# A nanobody against quinol monooxygenase YgiN

A lone phenylalanine is the only aromatic residue at this site on YgiN, a quinol monooxygenase from Actinomycetes. Around it lie helical methionines and aliphatic side chains, a loop and a strand. The changes in binding described here were predicted rather than measured, as were the structures.

Target sequence: MPEVNVVAVIKAREGKGDELATALTGLANATHGEGGCIHYSLHRGLQDADTFVTVEKWGSQQDLEGHMAAPHMQAAISQFQSLLAGAPTIIPLGAISLDDAEKGIF

Starting nanobody: QVQLQESGGGLVQPGGSLRLSCAASGFTIKLFVMGWFRQAPGKEREFVAASNPSDGSTNYADSVKGRFTISTDNAKNTVYLQMNSLNSGDTAVYYCAASFFRIFPFLSRAFVSYWGQGTQVTVSS

Backbone model:
């Protein structure tokens, strides 16, 4: 089963950036406990502190789907409704092979 | 408690029209990608249409493009599916769906957070 990379873009409602950062940190920490999670990092915009990005790698499409159905994800959906400006954008990705395996992968 | 309640299904002749409604409670549709799926007997549930209320973008399955229109009313917390030029291939149970996530480029069945109970649409000659 091929690995799946993901970029997610999440935008906080005005005034909710710090609260969202805390909530996303909790979600990320819970997500690291999933066996299918190879990488999951959380980033905050340098020019827009209300923008957050996750960079993710999952062992398979099935692992990503299990993550989306996980109890900590369901709890996060309920918590996030008051914090978000809109639906997070999820972009599933397949890696393109590059010459430098260290610099070309995460 | 989250609920999606579909209405507007029924029996219609080929070439006819129906408008489906889906009233949401327990969450605000503005924060979700709203859409419609359908399931014919013996088949898997398939994507029909999706709308992102925050920017108004829409996507349709090829089999319904030009005939079906998805729309939303954020004030009523309701999503609609206008179905025109219906044919026998459109006979199915239609399900309202909400996804917390905007999955590029389509609303994927696997990422739907909330489903409605379904409404039957029957196109018979």
């Amino acid at each position: 089963m091929p690995e799946v990379n993901v970029v997610a873009v999440i935008k906080a409602r005005e005034g909710k950036g710090d609260e969202l950062a805390t909530a996303l940190t909790g979600l990320a920490n819970a997500t690291h406990g999933e066996g299918g999670c190879i990488h999951y990092s959380l980033h905050r915009g340098l020019q827009d502190a209300d923008t957050f990005v996750t960079v993710e790698k999952w062992g398979s499409q099935q692992d990503l789907e299990g993550h989306m159905a996980a109890p900590h994800m369901q709890a996060a959906i309920s918590q996030f409704q008051s914090l978000l400006a809109g639906a997070p954008t999820i972009i599933p990705l397949g890696a393109i092979s590059l010459d430098d395996a260290e610099k070309g992968i995460f | 408690q989250v609920q999606l309640q579909e209405s507007g299904g029924g029996l219609v002749q080929p070439g006819g029209s129906l408008r489906l409604s889906c009233a949401a409670s327990g969450f605000t549709i503005k924060l979700f990608v709203m859409g419609w799926f359908r399931q014919a007997p013996g088949k898997e549930r398939e994507f029909v249409a999706a709308s992102n209320p925050s920017d108004g973008s829409t996507n349709y399955a090829d089999s319904v493009k030009g005939r079906f229109t998805i729309s939303t009313d954020n004030a009523k917390n309701t999503v609609y599916l206008q179905m025109n030029s219906l044919n026998s291939g459109d006979t199915a149970v239609y399900y309202c769906a909400a996804s917390f996530f905007r999955i590029f480029p389509f609303l994927s069945r696997a990422f739907v957070s909330y489903w409605g109970q379904g409404t039957q649409v029957t196109v018979s000659s």

Numbering is sequential along each chain. All edits were in the nanobody: CDR1 (positions 27–33 here), CDR2 (54) or CDR3 (100–114). The residues they touched belonged to the target. Each mutant was built on and compared with the reference, the best design up to that point.

## T28N, F100L, L107I

The nanobody's F100 rested against target I77, F80, L84 and P88, while T28 grazed Q81 and L107 made no steady contact. This mutant scored below the reference. It had no reliable pose to explain why.

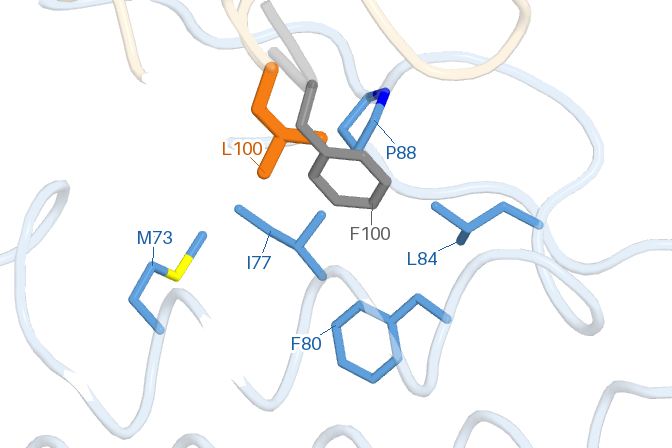
F100L near target I77, F80, L84 and P88, with the old side chain gray, the new one orange and target residues blue. Throughout, dashed lines are the polar contacts of just the one model drawn; only those that persist from model to model count as bonds in the text.

## K30F, L31I, I103T

K30 had no lasting partner, L31 touched Q81 and G86, and I103 lay against I90 and P92. Predicted affinity increased greatly, and the mutant became the reference.

F30 now met R13 and A85, I31 added F80 and L84, and T103 only brushed I90. Elsewhere, the nanobody's T28 settled against Q81 and its Y114 hydrogen-bonded to Q74. Exchanging a cation for an aromatic ring beside an arginine plausibly helped, as may the wider hydrophobic reach of I31, though neither was tested alone.

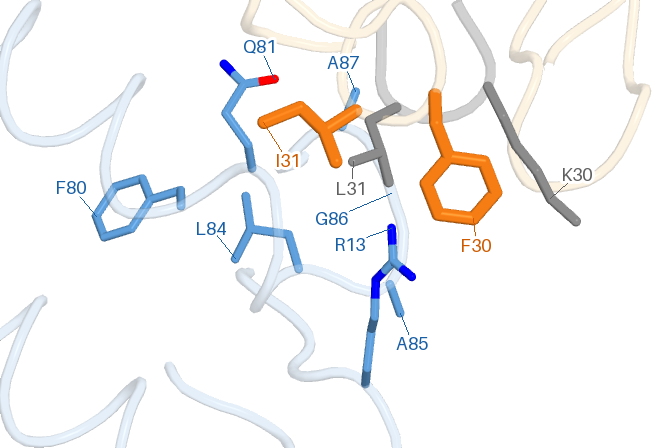
L31I and K30F beside target R13, F80, L84 and A85.

## T28Y, R102M, Y114D

T28 and Y114 hydrogen-bonded to Q81 and Q74, respectively, and the backbone of R102 paired with those of P88 and I90. The edits were predicted to diminish binding sharply. No dependable pose emerged, although aspartate would probably be too short to replace the tyrosine's bond.

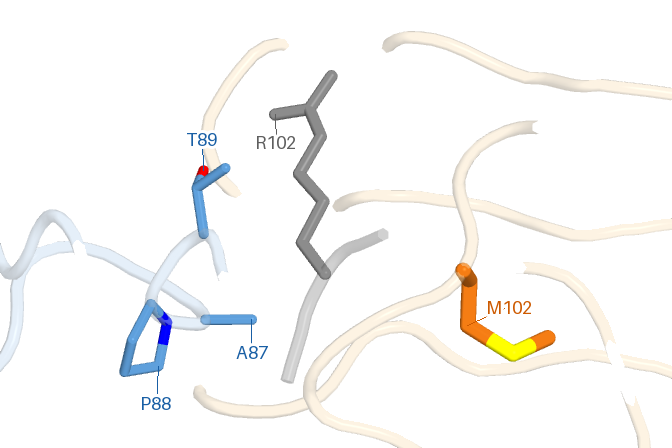
R102M near target A87, P88 and T89.

## I31M, F101M, A110N

I31 touched F80, Q81, L84 and G86; F101 touched M68, M73 and I90; A110 skimmed E65. The mutant scored far below the reference and could not be placed with confidence. Flexible methionines may have filled these hydrophobic spaces less well than a branched chain and a ring.

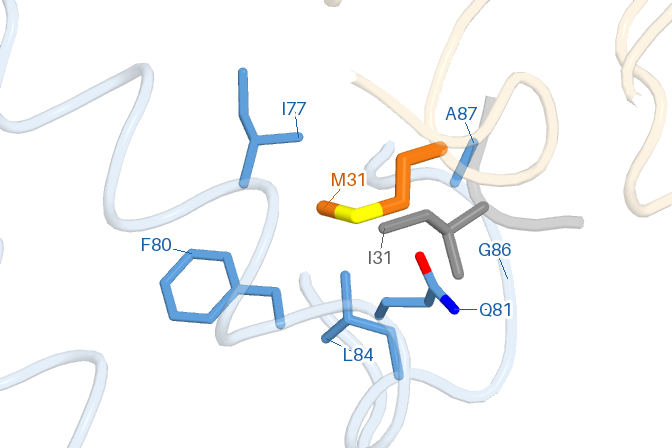
I31M near target F80, Q81, L84 and G86.

## V33M, R102Y, F111W

V33 grazed A87, R102 supplied backbone bonds, and F111 lay on L64, M68 and P92. Predicted affinity decreased. M33 had no steady partner, Y102 touched T89 but lost the P88 bond, and W111 traded M68 for Q61. The larger rings may have disturbed the fit of CDR3.

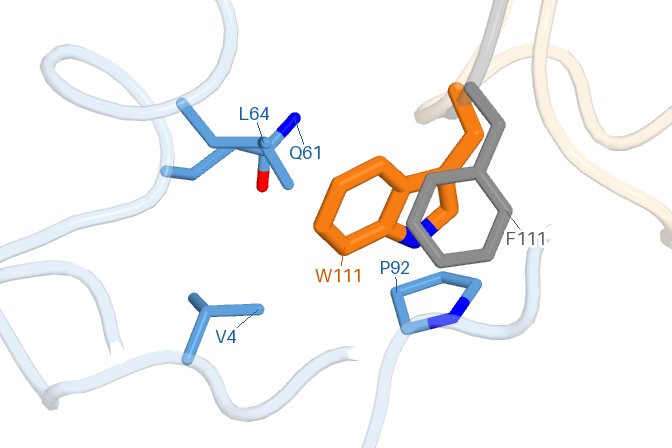
F111W beside target Q61, L64 and P92.

## F30W, F32S, F100Y

F30 contacted R13 and A85, F32 touched I77, and F100 occupied the patch around F80. This combination scored below the reference. The pose shifted: W30 left R13, S32 lost I77, and Y100 abandoned F80, L84 and P88 while reaching M68. A hydroxyl may be poorly suited to that nonpolar patch.

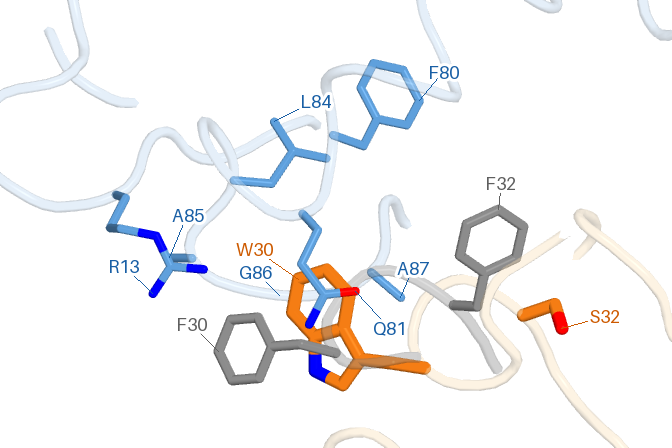
F30W and F32S near target R13, Q81, L84 and A85.

## T28D, I31L, V33P

T28 and I31 both contacted Q81, and V33 lay lightly on A87. A large loss of binding was predicted, with no trustworthy pose. Leucine had allowed a pose in the starting design, which suggests that the new charge or the proline contributed.

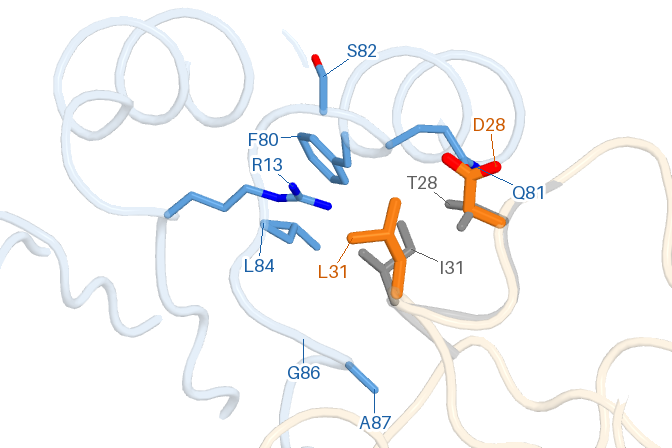
I31L and T28D near target F80, Q81 and L84.

## I31Y, F101Y, R102Q

I31 and F101 sat on largely nonpolar surfaces, and R102 paired with P88 and I90. The mutant scored far below the reference. Y101 and Q102 kept their predecessors' contacts. Y31 hydrogen-bonded to R13 and the Q81 backbone but left F80, L84 and G86, while the nanobody's F30 lost R13 and T28 lost Q81. The new bonds apparently could not repay the disrupted packing.

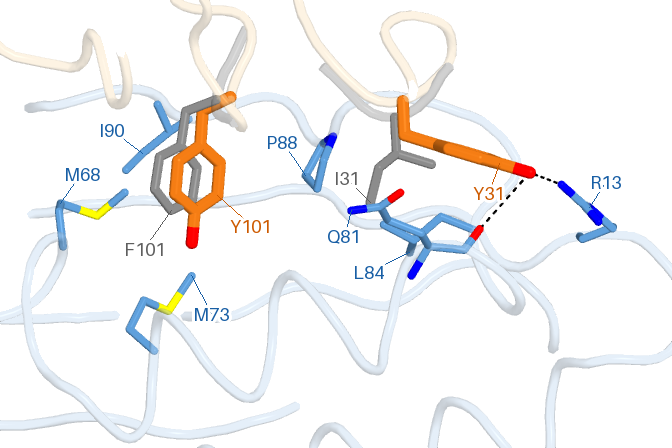
I31Y and F101Y among target R13, M68, M73, Q81 and I90.

## I31L, F32G, F111A

I31 lay beside F80 and L84, F32 on I77, and F111 on L64, M68 and P92. Predicted affinity fell steeply, and the pose was uncertain. Removing two rings probably cost hydrophobic contact in both loops.

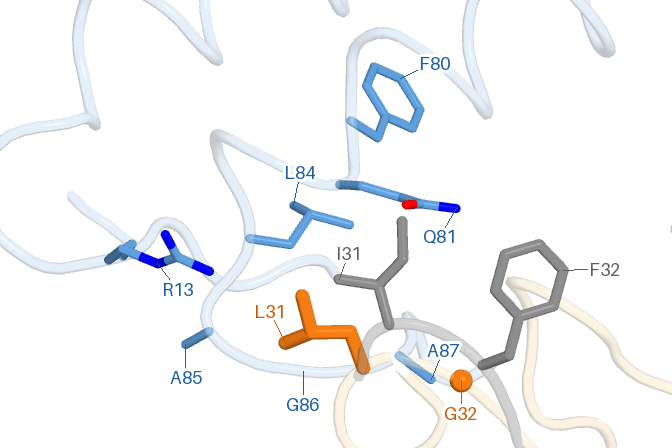
I31L and F32G near target F80, Q81 and L84.

## F27S, F100Y, R102W

F27 brushed Q81, F100 covered the F80 patch, and R102 bonded through its backbone. These edits were predicted to diminish binding. S27 made no steady contact, W102 kept both bonds, and Y100 retained only I77. Tyrosine had again left F80, L84 and P88, consistent with an unwelcome hydroxyl.

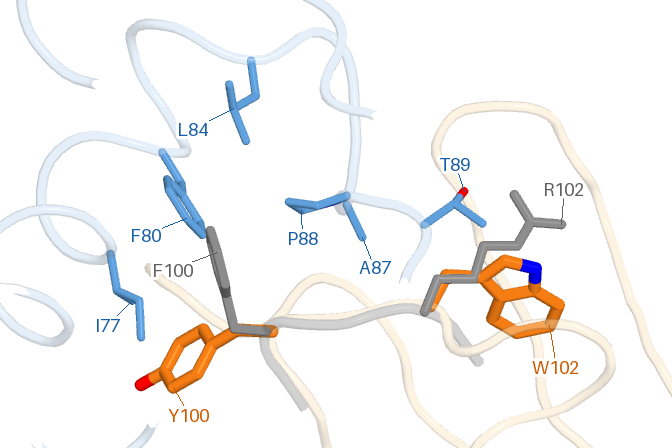
F100Y and R102W near target I77, F80, L84 and P88.

## F100L, F104E, F106P

F100 touched I77, F80, L84 and P88, F104 touched T89, and F106 had no stable partner. The mutant scored above the reference and replaced it. L100 kept all but L84, while E104 and P106 made no steady contact. Leucine thus sufficed here, despite its part in the first mutant, but the contacts did not explain the gain.

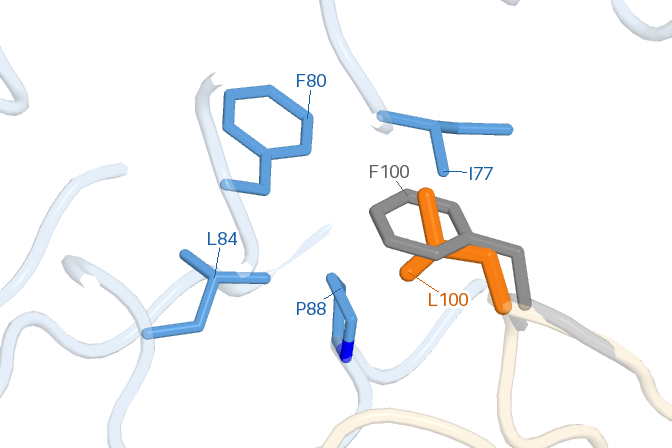
F100L beside target I77, F80, L84 and P88.

## T28H, L100W, Y114H

T28 bonded to Q81, L100 contacted I77, F80 and P88, and Y114 bonded to Q74. Predicted affinity went down. H28 preserved its contacts and W100 added M73, A76 and L84, but H114 lost the bond and the nanobody's I31 lost F80. Tryptophan may have crowded its neighbor off the patch they shared.

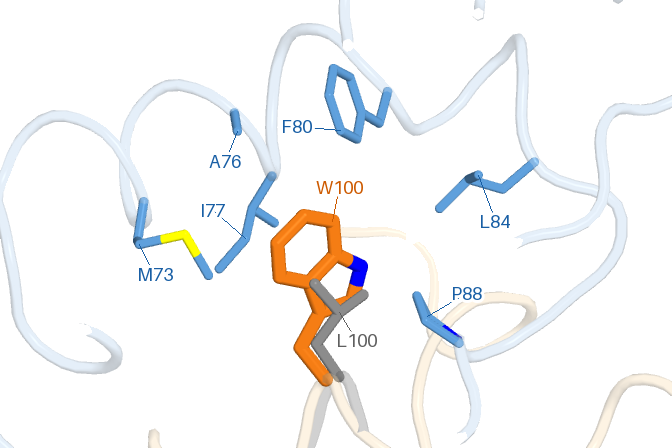
L100W among target M73, A76, I77, F80 and L84.

## T28N, V33P, L100R

T28 held Q81, V33 skimmed A87, and L100 lay on the F80 patch. The mutant scored far below the reference, without a credible pose. Burying a charge there would likely be costly, and proline may have distorted CDR1.

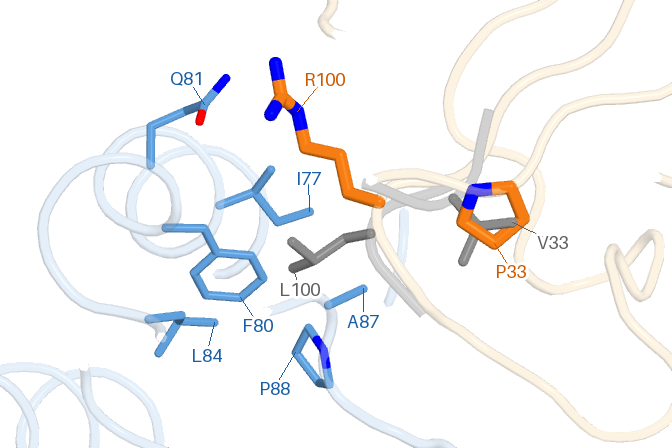
L100R and V33P near target I77, F80, A87 and P88.

## S54Y, F101L, Y114E

S54 grazed the loop from A85 to A87, F101 contacted M68, M73, P88 and I90, and Y114 bonded to Q74. Binding was predicted to diminish greatly. The pose was unresolved, but leucine may have underfilled the ring's space, or tyrosine crowded the target loop.

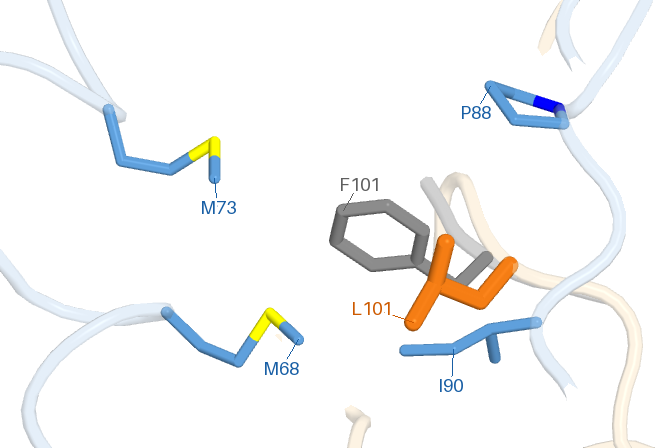
F101L near target M68, M73, P88 and I90.

## S108L, R109E, S113N

None of these CDR3 residues touched the target consistently. The edits were predicted to boost binding and were carried into a new reference. N113 lightly touched M68, Q74 and I77, while L108 and E109 had no steady partners. Such faint contacts explained little; loop shape or overall charge may have mattered.

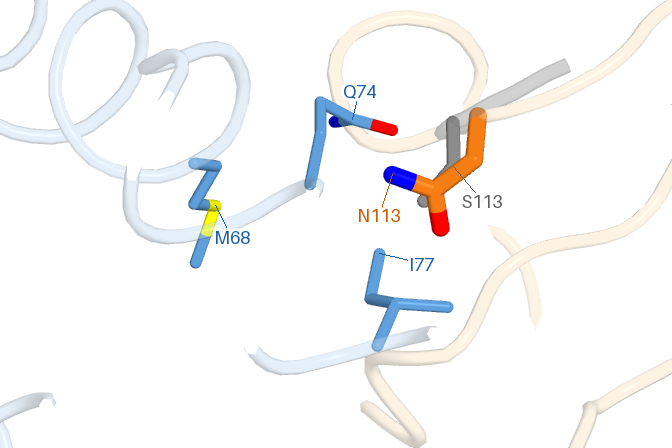
S113N beside target M68, Q74 and I77.

## S54T, L100P, Y114L

S54 skimmed A85 to A87, L100 contacted I77, F80 and P88, and Y114 by now only brushed Q74 and I77. Predicted affinity decreased greatly. T54 grazed just G86, P100 lost P88, L114 had no steady contact, and CDR1 loosened against Q81, L84 and A85. Proline's constrained backbone may have unsettled both loops.

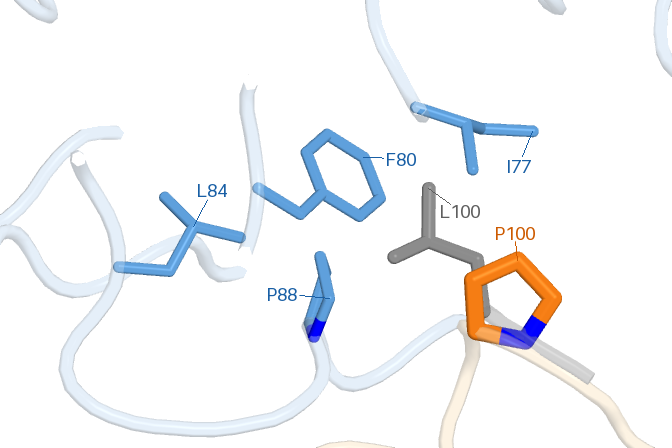
L100P beside target I77, F80 and P88.

## F30R, I31V, R102K

F30 lay against R13 and A85, I31 reached F80, and R102 paired with P88 and I90. The mutant scored below the reference. K102 preserved the pairing, but the shorter V31 lost F80, and R30 placed a positive charge close to R13, probably causing repulsion.

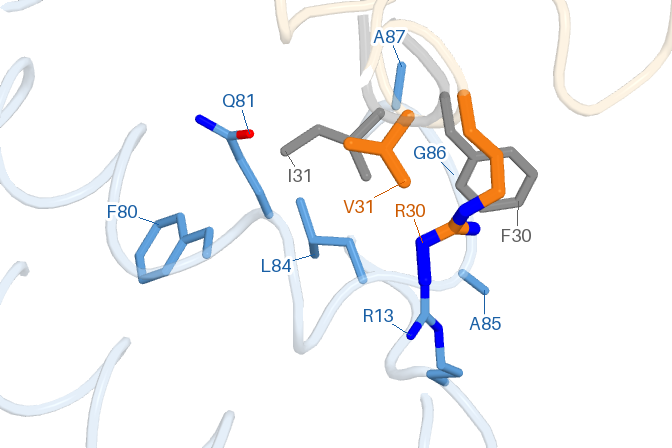
I31V and F30R near target R13, F80 and A85.

## What the predictions favor

The best design carried K30F, L31I, F100L, I103T, F104E, F106P, S108L, R109E and S113N. It scored far above the start and had a confidently modelled interface.

Final nanobody: QVQLQESGGGLVQPGGSLRLSCAASGFTIFIFVMGWFRQAPGKEREFVAASNPSDGSTNYADSVKGRFTISTDNAKNTVYLQMNSLNSGDTAVYYCAASLFRTEPPLLEAFVNYWGQGTQVTVSS

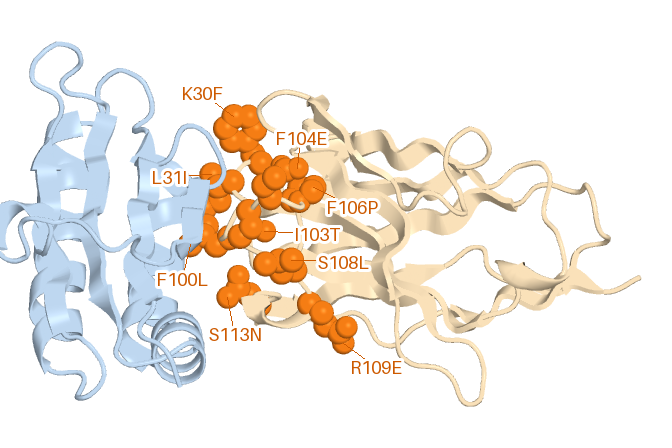
The final complex, with the target pale blue, the nanobody pale orange and the changed side chains as orange spheres.

Because edits always came in groups, preferences at single positions are inferences. In CDR1, the predictions favor T28 against target Q81, phenylalanine at 30 beside R13 and A85, isoleucine at 31 reaching F80 and L84, and F32 on I77.

In CDR3, they favor leucine or phenylalanine at 100 on the F80 patch, F101 against M68, M73 and I90, and F111 on M68 and P92. Position 102 bonds to P88 and I90 through its backbone, though no mutant replacing its arginine scored above its reference.

The predictions argue against positive charge beside R13, polar groups or proline at 100, proline at 33, and removing the rings at 32, 101 and 111. They favor a close hydrophobic fit over bulkier side chains that gain contacts at their neighbors' expense.